# Editing a minibinder against DNA polymerase subunit beta

The target is a bacterial DNA polymerase subunit beta, possibly a single domain of it.

Target sequence: MEQIQEFCQRWQVTEFALFGSVLRDDFRTDSDIDILITFSPTAKRGLTETLQMRDELQAIFNRPVDLIVKAAIERSENWLRRKNILESAQVIYAA

Starting binder: MSYNTLWNYFLRRSSRLLKRATGERRQEHHDRLEPVYPRFIALAAFEAAAFAAAEGDGEAEARVQRRVDRRLARLRRIAGRVLDQVEAEVDAEH

Co-folded model of the target and the binder:
Amino acid sequence: MEQIQEFCQRWQVTEFALFGSVLRDDFRTDSDIDILITFSPTAKRGLTETLQMRDELQAIFNRPVDLIVKAAIERSENWLRRKNILESAQVIYAA
Amino acid sequence: MSYNTLWNYFLRRSSRLLKRATGERRQEHHDRLEPVYPRFIALAAFEAAAFAAAEGDGEAEARVQRRVDRRLARLRRIAGRVLDQVEAEVDAEH
Repeated sequence: MEQIQEFCQRWQVTEFALFGSVLRDDFRTDSDIDILITFSPTAKRGLTETLQMRDELQAIFNRPVDLIVKAAIERSENWLRRKNILESAQVIYAA
Repeated sequence: MSYNTLWNYFLRRSSRLLKRATGERRQEHHDRLEPVYPRFIALAAFEAAAFAAAEGDGEAEARVQRRVDRRLARLRRIAGRVLDQVEAEVDAEH
């Protein structure tokens, strides 16, 4: 928890949630961690920063990470997929 | 393919290729991948703004979705091309 709070503060993440198999009984030792994040509107990011964020999260969770931007899920997915992701997500940090 | 699937594919492949690249060549490969990143950011910003403007109008939302799909398909081709080019050069280094 403290590692996630520190991460979010450093990278200007305003909301951090988990979703997918990590929240279910079918989560396996080789499953990816699905992470849903929201950035501050003023956060500046490039490829270097994003790869560093991904590397840091993989070290924190000790497994591969899929990093997903919440705003894109809310608008670009079909209704059923959007509903399932948003309803199942567990927010673990909110600024 | 959704935006987030393509996004994470680009990130994963970029990470693997840059870790395989040789020292000085790594920066050159990074410099070729870097311009693809803002295209993802721009598409996400376009998508968010366009859907917000079309909210509550099903026909407008459908038009926005088709525009987003076309831009996403183009971005997939661009990202794939750059990733393939970098991969070929990294493979040649080994």

All structures and binding outcomes here come from computed predictions, not measurements.

## 1. L11F and R12Q

What happens when the binder's first helix takes L11F and R12Q?

The calculation strongly disfavors the pair, so the starting design remains the reference, the best so far. There, Leu11 rests against target Thr50 and Leu51, and Arg12 forms a salt bridge with target Asp66. The variant cannot be placed reliably. A bulky ring may crowd the target helix, and neutral glutamine cannot keep the charge pairing.

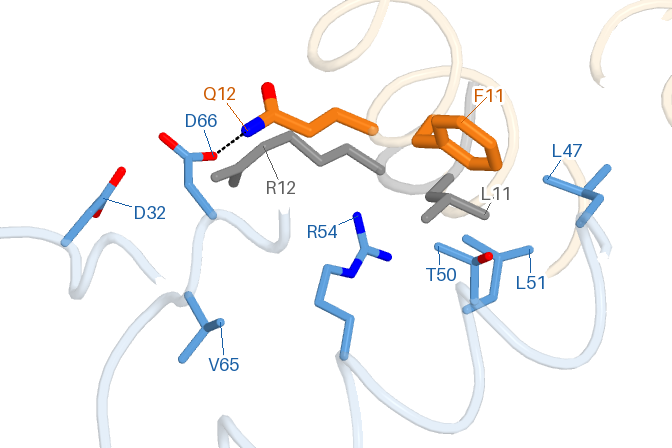
L11F and R12Q near target Thr50, Leu51, Arg54 and Asp66, with old side chains gray, new ones orange and target residues blue. These views use one predicted model apiece and draw its polar contacts as dashes; the text follows the consensus of the predictions, so the two can differ.

## 2. Y3F and I41L

How does the binder fare with Y3F in its first helix and I41L in its second?

These edits are predicted to strengthen binding, and both enter the reference. Tyr3 touches target Ala72, whereas Phe3, without the hydroxyl, has no stable partner. Neither isoleucine nor leucine at binder position 41 has one either. The binder shifts on the target, but these contacts do not explain the gain.

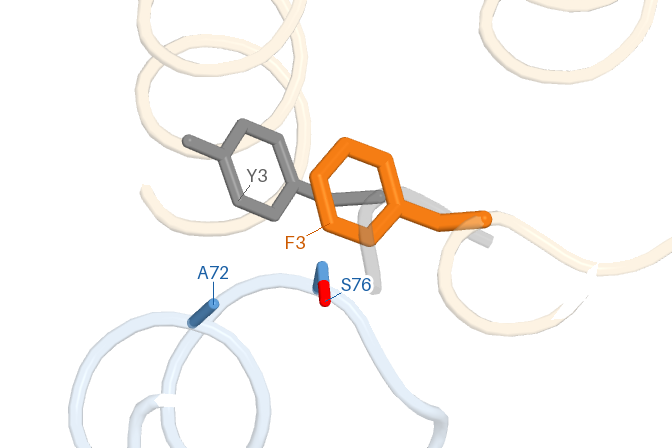
Y3F beside target Ala72 and Ser76.

## 3. L33W and E34Y

What do L33W and E34Y, two aromatic edits in the second helix, do?

They bring a large predicted loss and are dropped. Binder Leu33 and Glu34 only graze target Leu47, and the variant has no dependable binding mode. Light contact need not mean there is room for large rings.

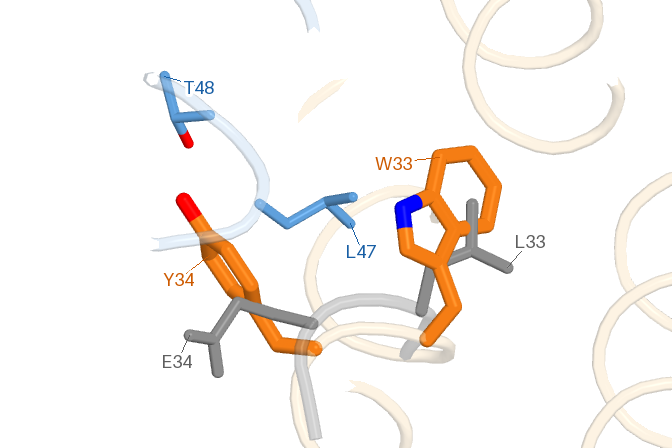
L33W and E34Y, overlaid on the reference pose, near target Leu47 and Thr48.

## 4. E34L and Y37K

How do E34L and Y37K compare with the reference?

They are computed to be highly unfavorable. Binder Glu34 brushes target Leu47, while Tyr37 covers target Gly46, Leu47 and Thr50 and hydrogen-bonds to that threonine. The variant's placement is uncertain. Lysine's charge may suit this largely nonpolar patch poorly, though Leu34 could also contribute.

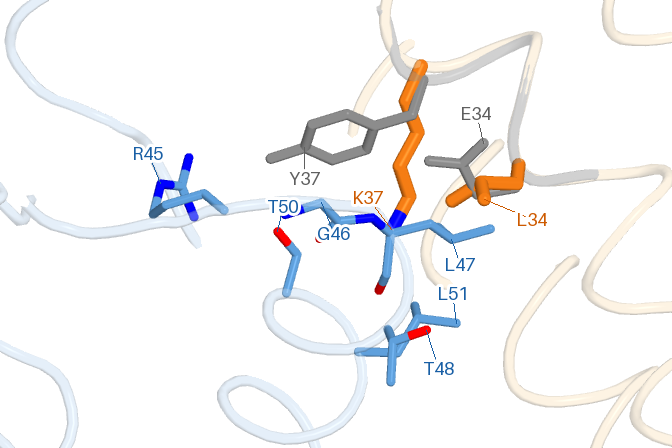
E34L and Y37K, overlaid on the reference pose, near target Gly46, Leu47 and Thr50.

## 5. L33A and E34Q

What if L33A trims a side chain while E34Q removes a charge?

Binding is predicted to weaken sharply, and the reference stands. The variant finds no convincing position, which the faint contacts of binder Leu33 and Glu34 with target Leu47 do not readily explain.

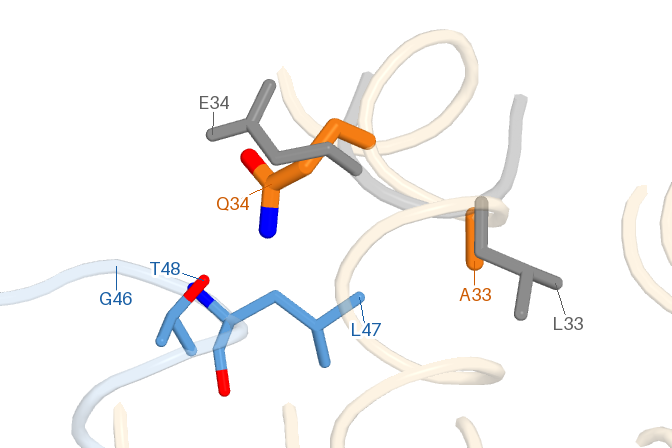
L33A and E34Q, overlaid on the reference pose, near target Gly46, Leu47 and Thr48.

## 6. E34D and Y37F

Where do E34D and Y37F leave the design?

Predicted binding is essentially unchanged, and neither is kept. Asp34 still skims target Leu47. Phe37 loses the hydrogen bond to target Thr50 but covers the same patch, plus Arg45. The binder shifts, and its Asn4 gains a bond to the target's Val69 backbone. The tyrosine hydroxyl seems dispensable, although new contacts may compensate.

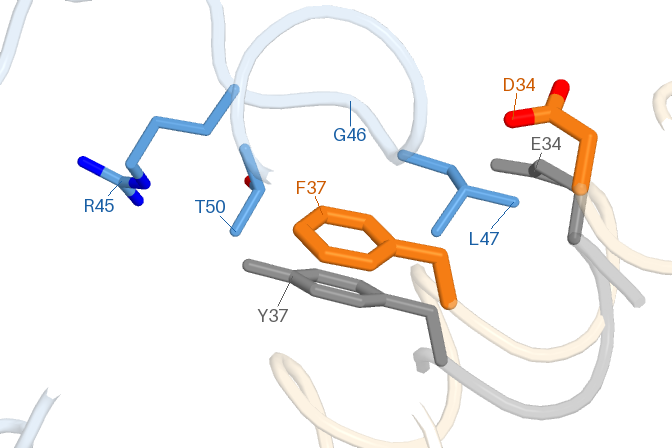
E34D and Y37F beside target Arg45, Gly46, Leu47 and Thr50.

## 7. E34G and Y37Q

What follows from E34G and Y37Q at those same positions?

A large predicted loss follows, so both are set aside. No reliable arrangement replaces the reference's contacts around target Leu47. Glycine may loosen the binder's second helix, and glutamine may be too polar for the surface Tyr37 covers.

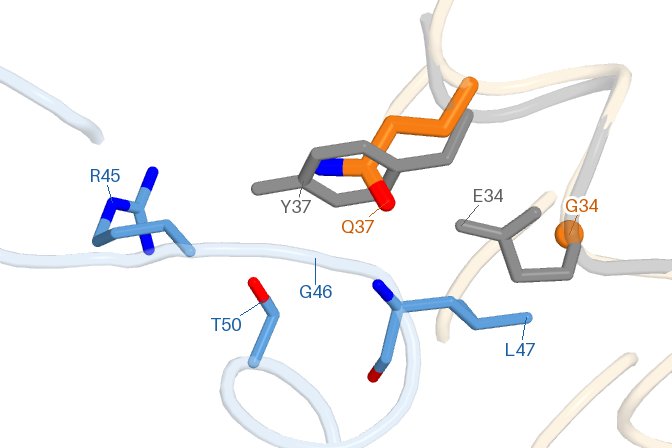
E34G and Y37Q, overlaid on the reference pose, near target Gly46, Leu47 and Thr50.

## 8. S2A and A48L

What is the effect of S2A in the binder's opening loop and A48L in its second helix?

The pair is disfavored by the calculation. Binder position 2 has no lasting contact either way. Leu48 lies against target Arg75, as Ala48 does, and adds a hydrogen bond between their backbones. Further contacts appear elsewhere, leaving the loss unexplained: a busier interface need not be a better one.

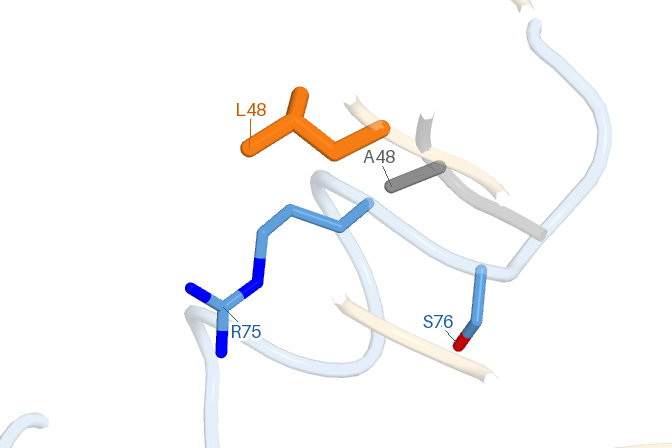
A48L beside target Arg75 and Ser76.

## 9. P38Q and A48E

How does the design respond to P38Q and A48E in the second helix?

It shows a large predicted gain and becomes the reference. Pro38 has no stable partner, whereas Gln38 lightly meets target Arg45 and Gly46. Binder position 48 moves from target Arg75 to Ala71. In the shifted pose, binder Phe3 meets target Val69 and Ala72, and Asn4 bonds to the Val69 backbone. Removing proline may regularize the helix, but neither edit is tested alone.

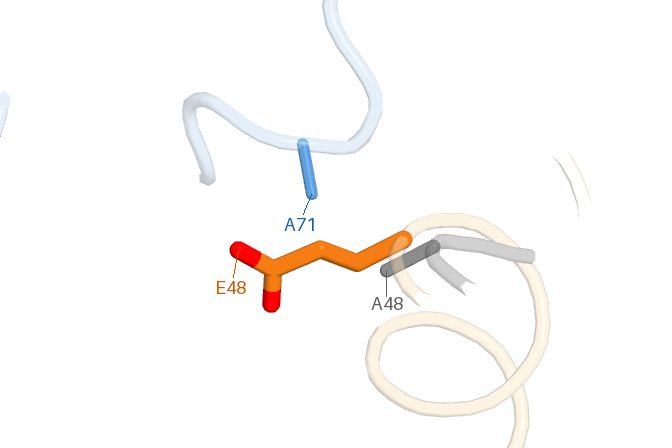
A48E beside target Ala71, with the old binder overlaid on the new pose.

## 10. R12E and F51Y

What comes of the charge reversal R12E together with F51Y?

The combination is computed to be unfavorable. Binder Arg12 pairs with target Asp66 despite sitting near the positive Arg54, and Glu12 pairs with Arg54 instead. In the second helix, either ring at position 51 leans on target Arg75. The Asp66 bridge may be the more useful one, though the added hydroxyl could also carry a cost.

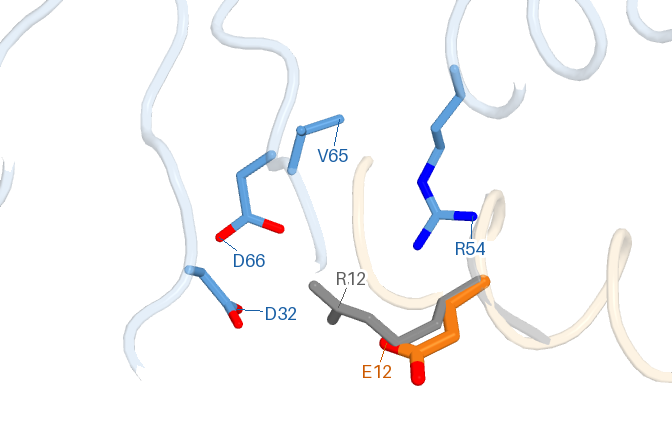
R12E near target Arg54 and Asp66.

## 11. L33M and E47D

Do L33M and E47D, both in the second helix, change anything?

They are predicted to weaken binding and are not kept. Met33 preserves leucine's contact with target Leu47, but Asp47 loses the contact Glu47 makes with target Ala72, perhaps because it is shorter. Binder Phe3, Asn4 and Trp7 also let go of target Val69.

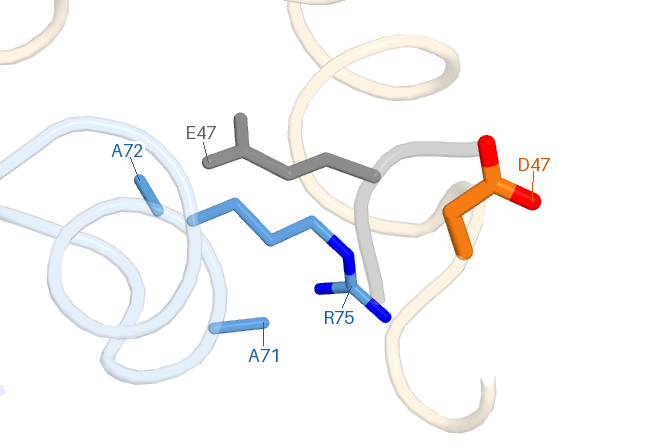
E47D near target Ala71, Ala72 and Arg75.

## 12. Y37T and E47M

What about Y37T and E47M along that helix?

The calculation favors them, and both join the reference. Thr37 stays against target Gly46 and Leu47 but gives up tyrosine's hydrogen bonds and its contact with Thr50, which binder Trp7 now touches while releasing target Leu67 and Val69. Binder Gln38 and Leu41 engage target Arg45. Met47 takes over glutamate's place against target Ala72, plausibly a better match for a methyl group, though the edits cannot be credited separately.

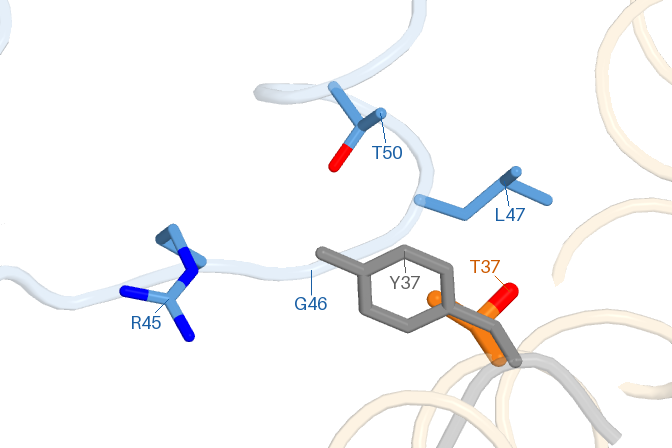
Y37T beside target Arg45, Gly46, Leu47 and Thr50.

## 13. H30F and E34D

What results from H30F and E34D, early in the second helix?

The predicted loss is large. In the reference, His30 hydrogen-bonds to target Thr48 and Glu34 to the target's Leu47 backbone. The variant has no trustworthy placement. Phenylalanine cannot make histidine's bond, and aspartate, although tolerated in step 6, may fall short now that Glu34 is more engaged.

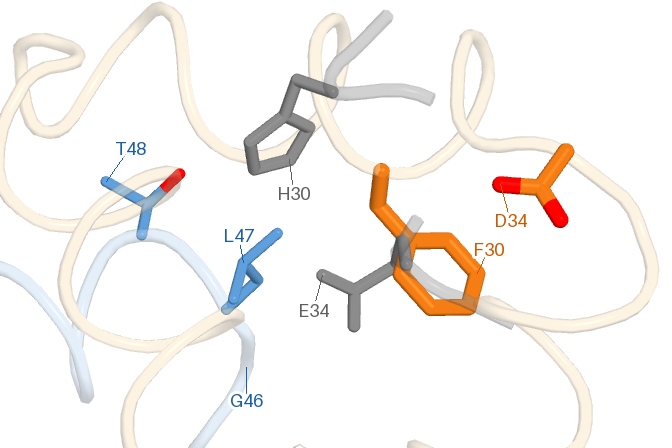
H30F and E34D, overlaid on the reference pose, near target Gly46, Leu47 and Thr48.

## 14. F3M and L11E

How do F3M and L11E play out in the first helix?

They are strongly disfavored by the calculation. Binder Phe3 sits on target Val69 and Ala72, and Leu11 on target Thr50 and Leu51, while the variant cannot be positioned with confidence. Pressing a carboxylate against a nonpolar surface is a likely cost, and losing the ring may add to it.

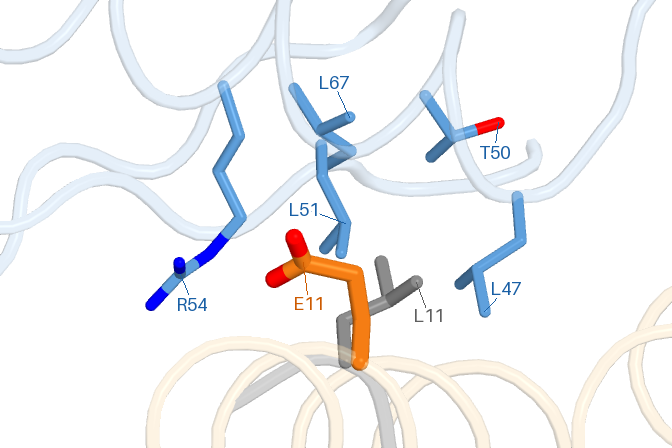
L11E, overlaid on the reference pose, near target Thr50, Leu51 and Arg54.

## 15. E48Q and F51I

What difference do E48Q and F51I make, late in the second helix?

The computed outcome is about level, so the reference holds. Glu48 rests on target Ala71, whereas Gln48 only grazes it, along with target Thr38 and Phe39. Ile51 keeps phenylalanine's contact with target Arg75. Neither the charge nor the ring appears essential.

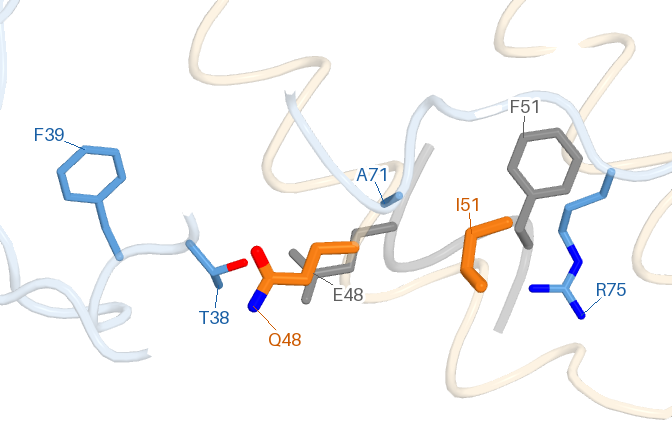
E48Q and F51I near target Thr38, Phe39, Ala71 and Arg75.

## 16. R12L and L33Q

How does the binder do with R12L and L33Q?

This step gives a predicted loss. Leu12 cannot form arginine's salt bridge with target Asp66 and merely brushes target Arg54. Gln33 still meets target Leu47, but is more polar than leucine. The result fits a useful role for the bridge without isolating it.

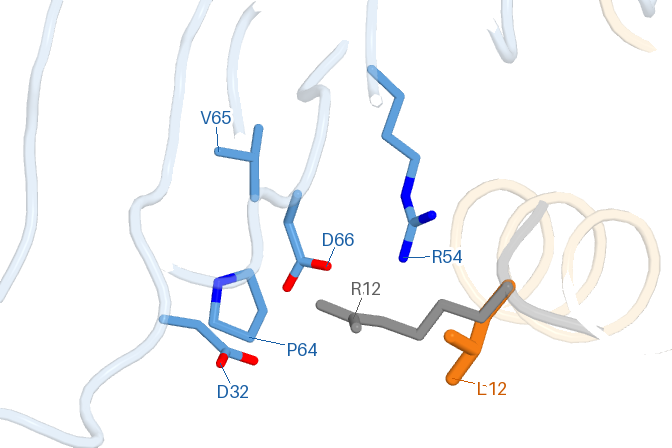
R12L near target Arg54 and Asp66.

## 17. N4H and S15A

What happens with N4H and S15A in the first helix?

Binding is predicted to weaken greatly. His4 remains against target Ile68 but lacks asparagine's hydrogen bond to the Val69 backbone, and Ala15 has less contact with target Leu51 than serine does. Binder Phe3 also leaves target Val69. Histidine can form hydrogen bonds, but its shape may not suit this site.

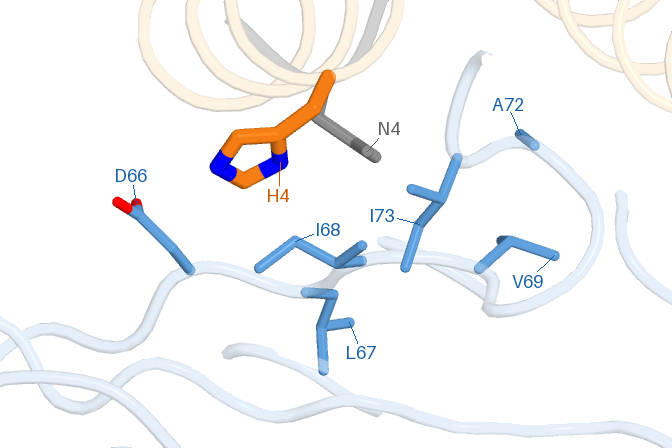
N4H beside target Ile68 and Val69.

## 18. N4M and N8Q

What if N4M and N8Q lengthen two side chains facing the target's strand?

The pair is computed to be very unfavorable. Gln8 retains asparagine's contact with target Asp66 and its bond to the Leu67 backbone. Met4 touches target Ile68 and Ile73 but forfeits the Val69 backbone bond, and binder Phe3 and Ser15 lose contacts too. Together with step 17, this suggests that Asn4 helps align the helix.

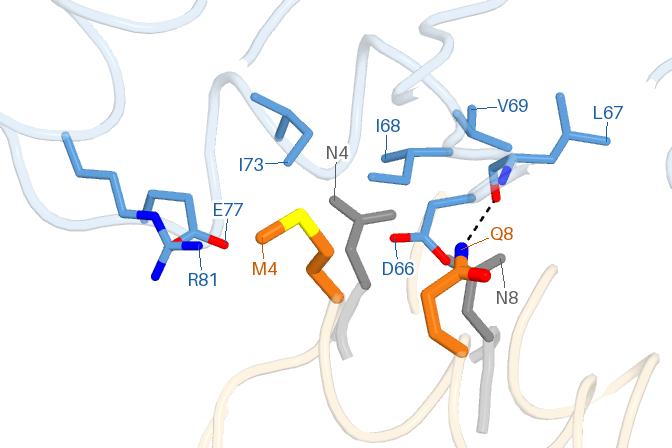
N4M and N8Q near target Asp66, Leu67, Ile68, Val69 and Ile73.

## 19. F3Y and F51R

Where do F3Y and F51R leave the binder?

The calculation finds little difference, and neither is adopted. Tyr3 covers target Val69 and Ala72 just as Phe3 does. Arg51 exchanges phenylalanine's contact with target Arg75 for a hydrogen bond to the target's Ala71 backbone, possibly an even trade.

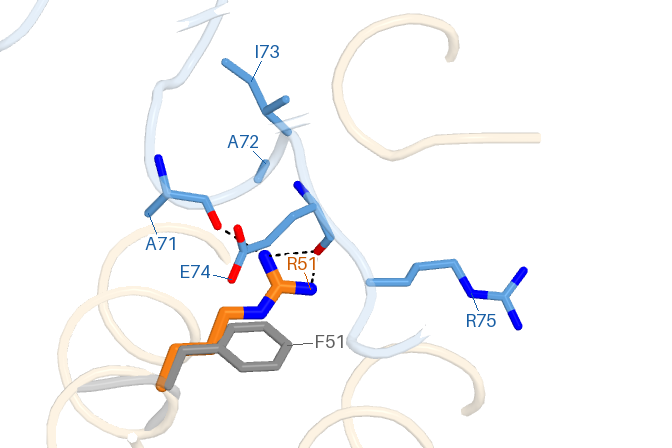
F51R near target Ala71 and Arg75.

## What the predictions favor

The best design comes from step 12. It carries Y3F, Y37T, P38Q, I41L, E47M and A48E, and shows a large predicted gain over the start, with a confidently modelled interface.

Final binder: MSFNTLWNYFLRRSSRLLKRATGERRQEHHDRLEPVTQRFLALAAFMEAAFAAAEGDGEAEARVQRRVDRRLARLRRIAGRVLDQVEAEVDAEH

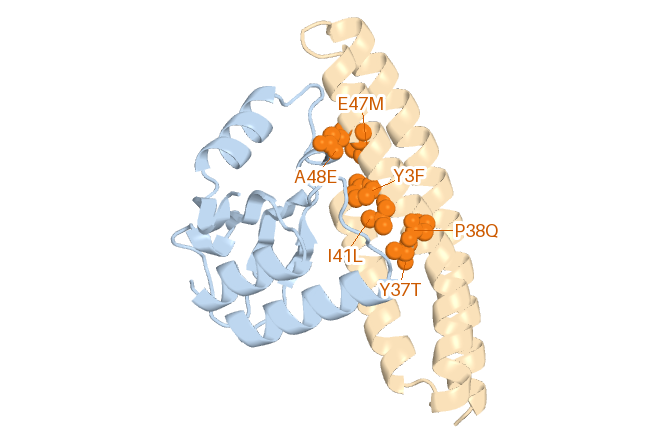
The final complex, with the target pale blue, the binder pale orange and side chains that differ from the start as orange spheres.

Because the edits come in pairs, preferences at single positions are inferences. On the binder's first helix, the predictions favor an aromatic ring at position 3 over target Val69 and Ala72, and amides that bond to the target backbone, Asn4 to Val69 and Asn8 to Leu67. Nonpolar Trp7 and Leu11 cover the target helix around Thr50, while positive Arg12 and Lys19 pair with target Asp66 and Asp55.

On the second helix, they favor His30 and Glu34 as hydrogen-bond partners for target Thr48 and the Leu47 backbone, with Leu33 alongside. Binder position 37 accepts threonine or an aromatic ring, and the favored combinations put glutamine in place of Pro38 and Met47 against target Ala72. Positions 48 and 51 allow some variety.

The predictions argue against variants that replace binder Asn4 or Arg12, put a ring or an acid at position 11, place large rings at 33 and 34, set lysine or glutamine at 37, or shorten 47 to aspartate.